# Stepwise mutation of a nanobody against a Dyadobacter YdhG-like protein

Target, a YdhG-like domain-containing protein from Dyadobacter: MRDIDRYFMEKPEPARSCLVALRHLILSFDPQIREDWQYKMPFYKLGPKRLCYLWTEKKAGTPYLGIVDGYLLDHPLLLAEKRSRMKILLINPAEDLPLETIHEILEKARANLRIQ

Starting nanobody (VHH): QVQLQESGGGLVQAGGSLRLSCAASRSISEFYSMNWYRQPPGMQRELVATIINTGSANYADSVKGRFTISRDRARNTVYLQMNSLKPEDTGVYYCNAIRRSSRPAAVDEYWGQGTQVTVSS

Predicted starting complex, target first:
Amino acid sequence: MRDIDRYFMEKPEPARSCLVALRHLILSFDPQIREDWQYKMPFYKLGPKRLCYLWTEKKAGTPYLGIVDGYLLDHPLLLAEKRSRMKILLINPAEDLPLETIHEILEKARANLRIQ
Amino acid sequence: QVQLQESGGGLVQAGGSLRLSCAASRSISEFYSMNWYRQPPGMQRELVATIINTGSANYADSVKGRFTISRDRARNTVYLQMNSLKPEDTGVYYCNAIRRSSRPAAVDEYWGQGTQVTVSS
């Protein structure tokens, strides 16, 4: 069993179902995306460039979508907090997935990578 | 429950064309995305084309410019037009759909049974 598969399988609910859903949404967003296991986290890449990653908050375990070059992207729901480069979209596992917001953020992040 | 049924596969000469269909048992307006995957002989399943509910489509590099994904809402059907086929396009093609789940923070994923495409040289 690959380490990345173990990561998703070992998460407690409700975070597990949420992270699995986010994984599917990212991979189906663009056929050119490749999943990779980096820094013991799931990363999603377009060619050599990292687009986003999936993780959970340390304190509450809240799942989130991390945007690697978040500093290049403004969105009301993307949070920098103390991060200088990355931004995150927190996902409330007790609510419906914000599919349109996730798609919008991924589109903007992909566009920023293609400019570089 | 959602059922997806692929059709239109077959044997075709290199350079030829095929149109795959994926009929859904529910309105395709219920899906956030509909997708075509393929599994070449002895290889892992790979995403080749996706279309989301807004109509935006994306393609794998290996098929871009040759394949076109489209929808017919009246027939609850998604198509994959495959032109300029190559032997490396050989495989089982699967229709896939993603819909918002009734469970919080989740999606439902549905798969068809697949249709064989064989491209001879």

The site combines a helical surface of the target, including A21, H24, L25, L99, E100, H103 and R110, with loops at D30 to Q32 and N92 to L97. The binder's CDR3 reaches the second loop, while its CDR2 and framework meet the first. Numbering is sequential along each chain, not by an antibody scheme.

All structures and binding effects described here are computed, and none is measured. Each design is made from the running best, initially the starting nanobody, and compared with it.

## 1. A105->S

The binder's A105, in CDR3, packs against target C18, P93 and L97 and forms a backbone hydrogen bond with target E95. A105->S is strongly disfavored by the calculation, which finds no reliable binding pose. The added hydroxyl probably fits poorly in a snug, largely nonpolar pocket.

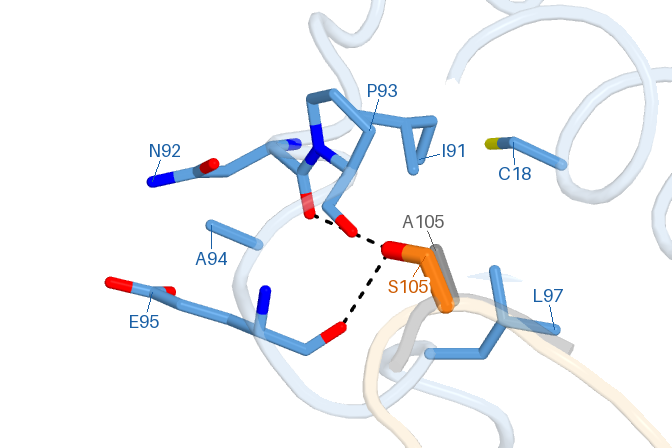
A105->S near target C18, P93, E95 and L97, with the old side chain gray, the new one orange and target residues blue. Each close-up shows one of several predicted models, with close polar atoms joined by dashes; the description keeps to bonds found in a majority of the models.

## 2. S56->G

In CDR2, binder S56 only grazes target E107. Replacing it with glycine is predicted to be very harmful, leaving the pose uncertain. So faint a contact does not explain the loss, although glycine may loosen the loop.

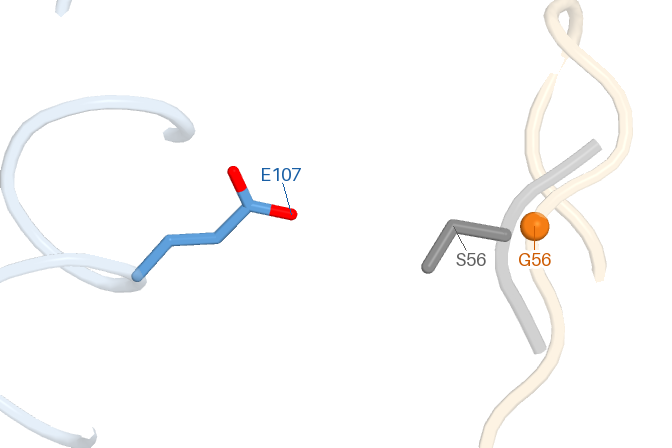
S56->G beside target E107, overlaid on the earlier design's pose.

## 3. R103->G

This mutation removes the side chain of binder R103, a CDR3 residue in marginal contact with target S17. The calculation strongly disfavors it and cannot place the binder with confidence. The cost may lie in CDR3 conformation or in lost positive charge, since little direct contact is at stake.

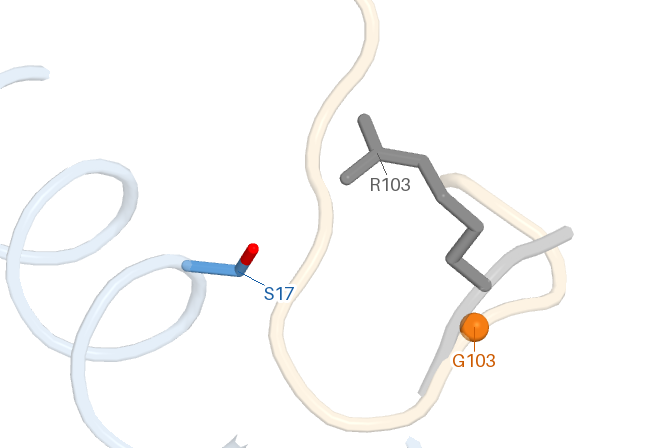
R103->G beside target S17, overlaid on the earlier design's pose.

## 4. E109->H

Binder E109, late in CDR3, brushes target H24. Histidine here is predicted to be very harmful, and no dependable pose emerges. A rigid ring may sit awkwardly against the target's own histidine, but the contacts do not establish a cause.

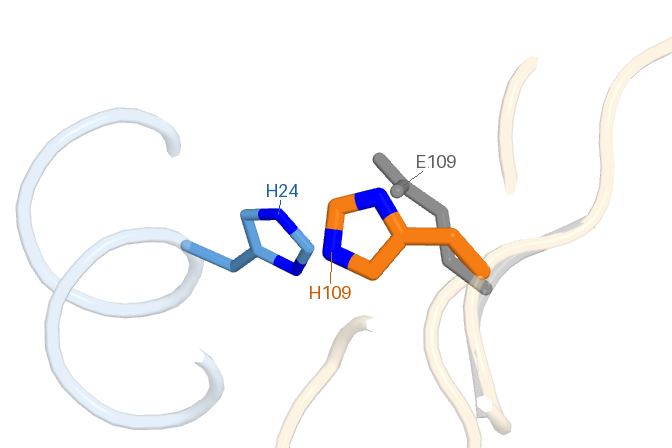
E109->H beside target H24, overlaid on the earlier design's pose.

## 5. S33->E

The binder's CDR1 residue S33 makes only slight contact with target S28. S33->E is heavily disfavored by the calculation, with no well-defined complex. Plausibly, a longer, charged side chain lacks room or access to water here.

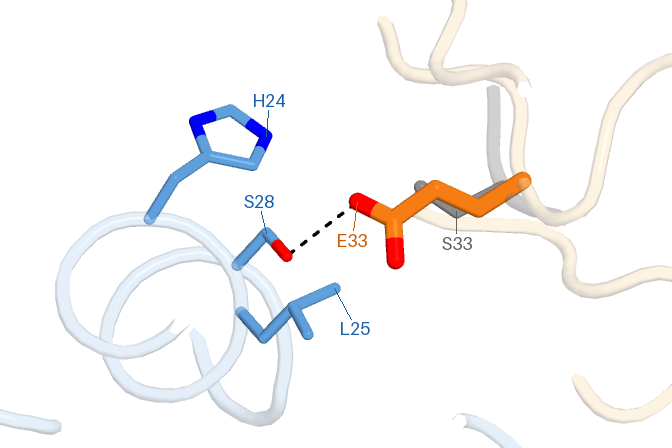
S33->E near target H24, L25 and S28.

## 6. R100->Y and P104->I

Both mutations fall in the binder's CDR3. R100 packs against target L99 and forms a salt bridge with target E100, while P104 rests on target A94 and E95. The pair is predicted to be very harmful and yields no trustworthy pose. It removes both a positive charge and a proline's backbone constraint while adding hydrophobic bulk, so neither mutation can be blamed alone.

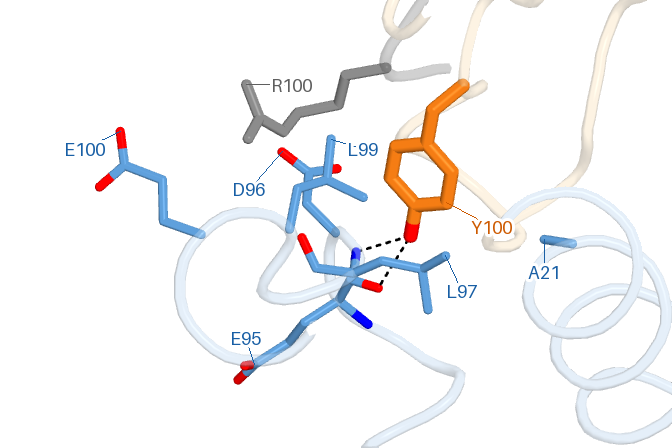
R100->Y near target D96, L97, L99 and E100.

## 7. Y32->F

Binder Y32, in CDR1, packs against target L25 and L99, and the mutation removes only its hydroxyl. Y32->F is favored by the calculation and becomes the running best. F32 packs against target L99, E100 and H103, while its contact with L25 lapses, as does that of binder T50 with target P31. Without a polar tip to satisfy, the ring probably settles more easily between the target helices.

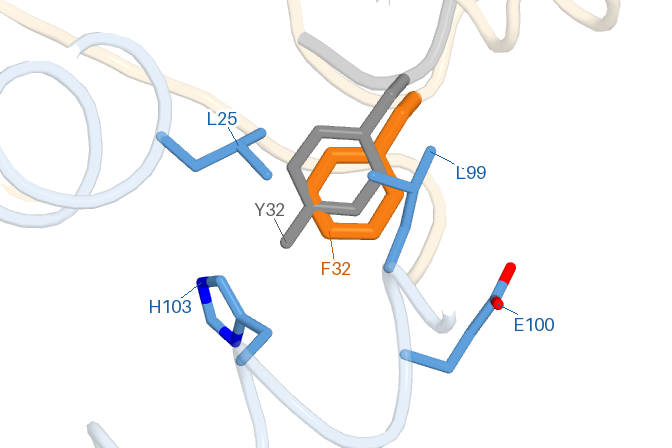
Y32->F among target L25, L99, E100 and H103.

## 8. T50->V and R100->M

Binder T50, in CDR2, hydrogen-bonds to the backbone of target S28. In the running best, binder R100 packs against target D96 and L99, hydrogen-bonds to the L97 backbone and pairs with E100. Together the mutations are predicted to be very harmful, and the binder has no reliable placement. Neither new side chain can donate a hydrogen bond, so either may leave a target backbone group unsatisfied.

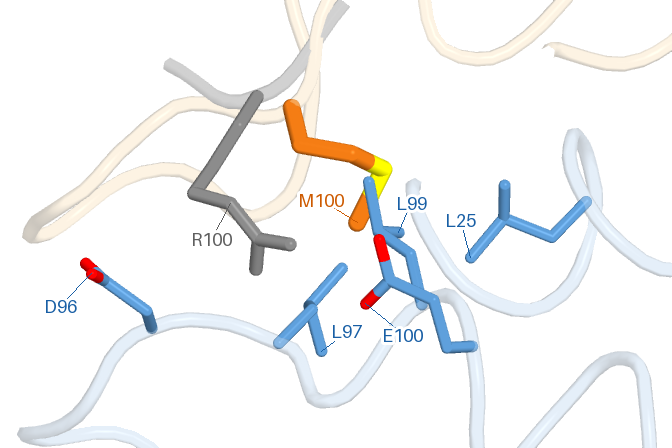
R100->M near target D96, L97, L99 and E100, overlaid on the earlier design's pose.

## 9. T50->S and E109->D

This design trims binder T50, the partner of the target S28 backbone, and binder E109, which lightly touches target H24. The combination is predicted to be harmless but no better, and is not carried forward. S50 retains the hydrogen bond, suggesting that a hydroxyl suffices, and D109 packs against and hydrogen-bonds to H24. Binder F32 also regains target L25, and binder N53 bonds to target E100. These added contacts bring no net predicted gain.

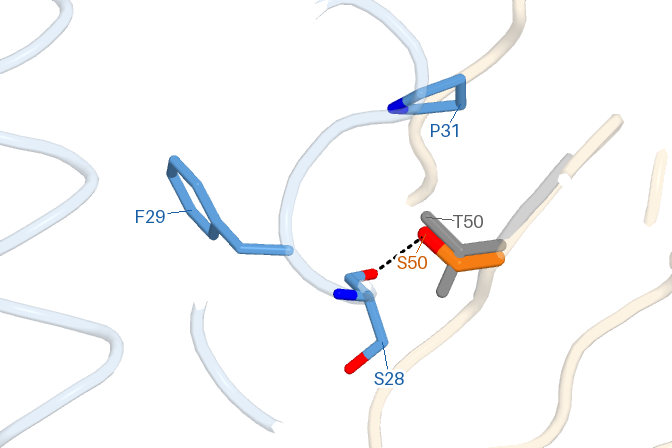
T50->S near target S28, F29 and P31.

## 10. S102->R

Binder S102, in CDR3, has no persistent contact with the target. Arginine is neither favored nor disfavored by the calculation, so the running best stands. R102 also finds no steady partner and probably faces solvent.

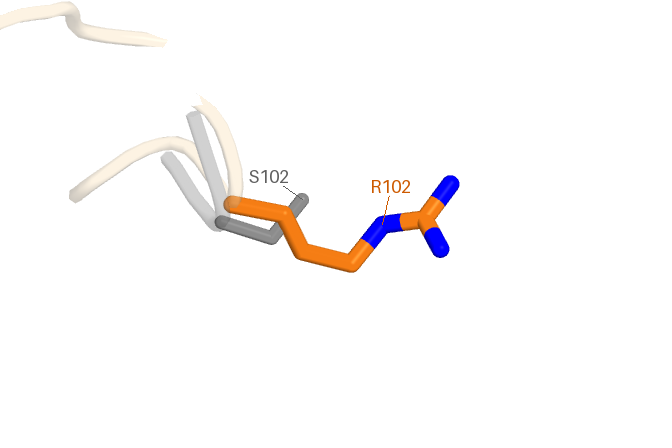
S102->R, with no target residue close enough to draw.

## 11. A105->V

Valine adds branching at binder A105, which lies against target C18, P93 and L97 and bonds to the E95 backbone. The mutation is predicted to be very harmful, with no credible pose. Valine is nonpolar yet fares as serine does, which points to limited space more than to polarity.

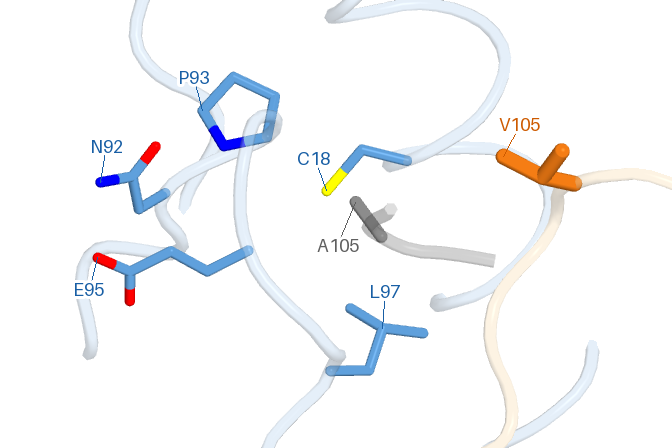
A105->V near target C18, P93, E95 and L97, overlaid on the earlier design's pose.

## 12. F32->M

Here a flexible chain replaces the ring of binder F32, which contacts target L99, E100 and H103. The calculation disfavors the change. M32 packs against L25 and L99 but no longer reaches E100 or H103. Elsewhere, binder T50, N58 and A105 gain contacts with target P31, D30 and C18, respectively, but binder L47 leaves target S28 and binder R100 loses its salt bridge. A flat, nonpolar ring seems to seat the binder better.

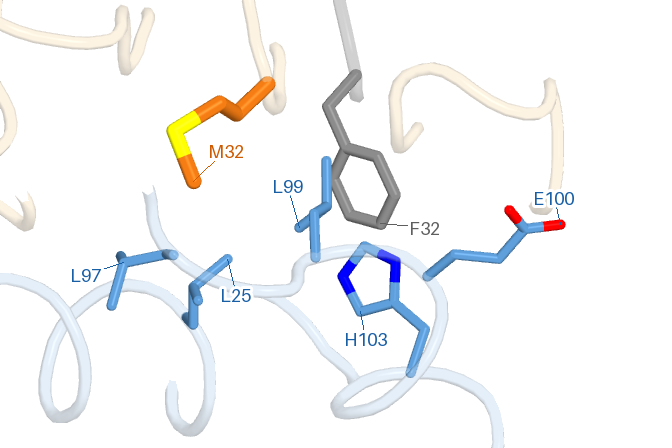
F32->M among target L25, L99, E100 and H103.

## 13. R100->L and A105->L

Leucine replaces binder R100, with its polar bonds to target L97 and E100, and binder A105, in the pocket formed by target C18, P93 and L97. This design is strongly disfavored by the calculation and has no settled pose. Crowding at position 105 could account for that, given the serine and valine results, so the effect of L100 is unresolved.

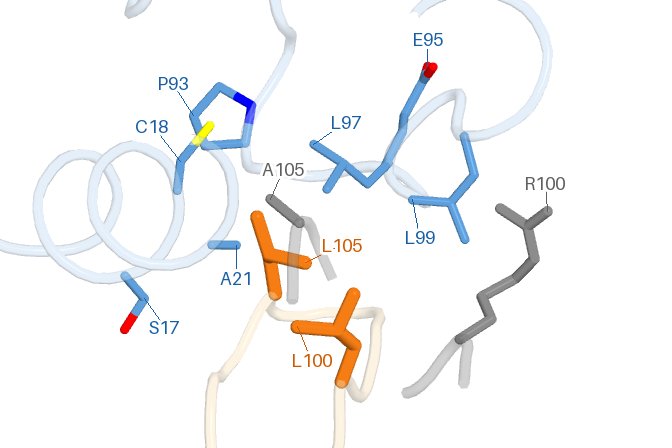
R100->L and A105->L near target C18, P93, E95, L97 and L99.

## 14. A105->Y

This mutation puts an aromatic ring where the methyl group of binder A105 meets target C18, P93 and L97. Tyrosine is predicted to be very harmful, again without a dependable pose. The ring likely pushes CDR3 away from the target loop, which would also break the backbone bond to target E95.

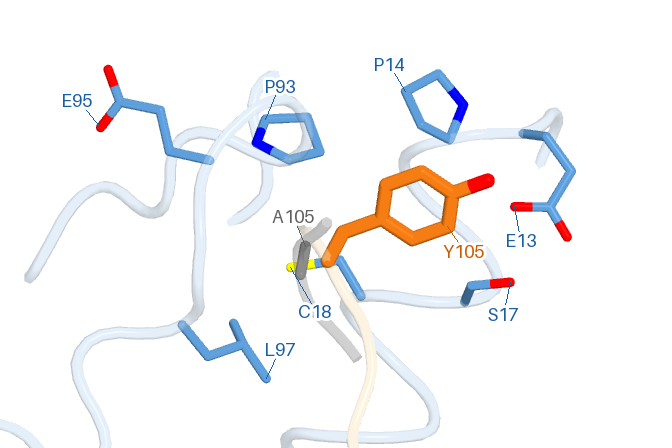
A105->Y near target S17, C18, P93, E95 and L97.

## 15. R103->L

In the running best, binder R103 just skims target D96. R103->L is predicted to be harmful, though the binder keeps a pose. L103 has no lasting target contact, and binder N53 gains a hydrogen bond to target E100. With both leucine and glycine disfavored, a long, positive side chain may suit the nearby acidic loop, although the contacts offer little evidence.

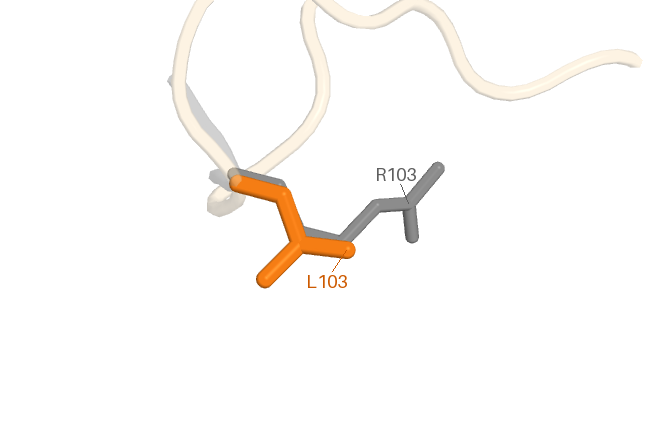
R103->L, with no target residue close enough to draw.

## 16. N58->D and R100->Q

Binder N58, in CDR2, hydrogen-bonds to target R110. Binder R100 packs against target D96 and L99, bonds to the L97 backbone and forms a salt bridge with E100. The pair is strongly favored by the calculation and becomes the running best.

D58 forms a salt bridge with R110, despite lying near the like charge of target D30. Q100 gives up the salt bridge but preserves the packing and the backbone bond. Target E100 now hydrogen-bonds to binder N53, and binder D61 adds a backbone hydrogen bond with target Q32. The new charge pair may drive the gain, or glutamine may fit better than arginine, but no design separates the two.

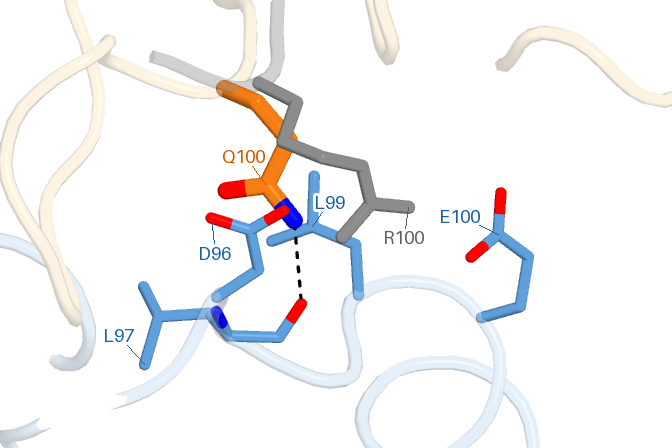
R100->Q near target D96, L97, L99 and E100.

## 17. E109->L

Binder E109 now packs against target H24. Leucine in its place is predicted to be helpful, and this design becomes the running best. L109 maintains that packing, while binder Q100 gains packing with target L97 and binder R103 hydrogen-bonds to target S17. An aliphatic side chain may cover the H24 ring at less cost in lost hydration than the polar residues examined here.

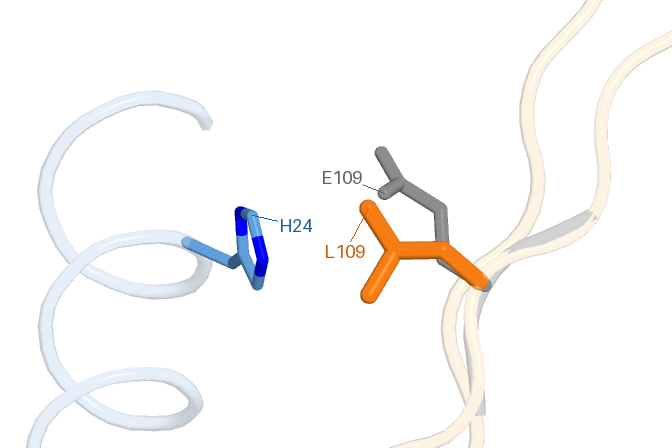
E109->L beside target H24.

## 18. P104->A

The ring of binder P104 lies against target A94 and E95. P104->A is predicted to be harmless, with no advantage, and the running best keeps proline. A104 makes the same contacts, although binder Q100 loses its packing with target L97 and L99. The proline ring therefore appears dispensable.

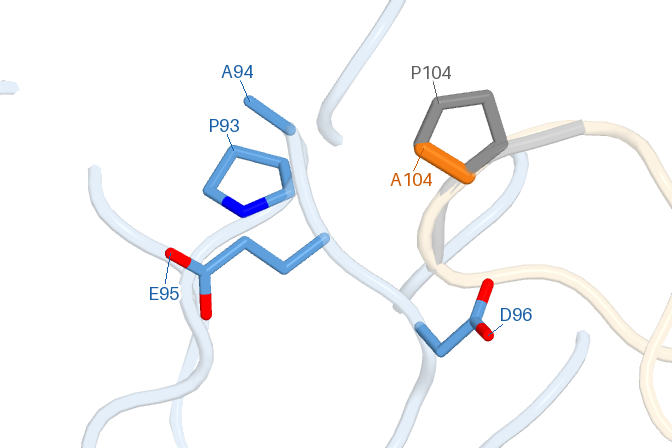
P104->A near target P93, A94, E95 and D96.

## The final design and what the target favors

The best design overall is design 17, which carries Y32->F, N58->D, R100->Q and E109->L. It is strongly favored over the starting nanobody by the calculation, and its interface is modelled with confidence.

Final sequence: QVQLQESGGGLVQAGGSLRLSCAASRSISEFFSMNWYRQPPGMQRELVATIINTGSADYADSVKGRFTISRDRARNTVYLQMNSLKPEDTGVYYCNAIRQSSRPAAVDLYWGQGTQVTVSS

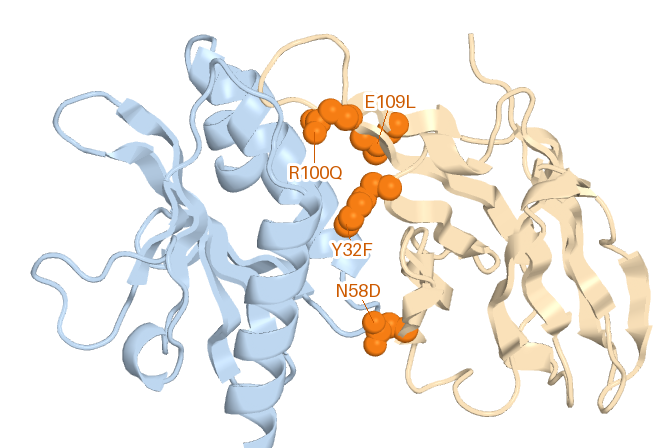
The final complex, with the target pale blue, the binder pale orange and side chains that differ from the start as orange spheres.

The predictions favor close-fitting nonpolar residues at three binder positions: alanine at 105 against target C18, P93 and L97, phenylalanine at 32 against target L25, L99 and H103, and leucine at 109 against target H24. Position 105, which also bonds to the target backbone at C18 and E95, accepts none of the larger side chains examined.

Around these, the predictions favor polar partners. Aspartate at binder 58 pairs with target R110 and glutamine at binder 100 bonds to the target L97 backbone, though their benefit is seen only jointly. A hydroxyl at binder 50 serves the target S28 backbone, and arginine is preferred at binder 103. Binder L47, I52, N53, D61 and V107 add contacts that no mutation probes.

The calculation tolerates arginine at binder 102 and alanine at 104. It argues against glycine at 56 or 103, glutamate at 33 and histidine at 109, so even lightly contacting positions call for care. Hydrophobic replacements at binder 100 are also suspect, although each is examined only alongside another mutation.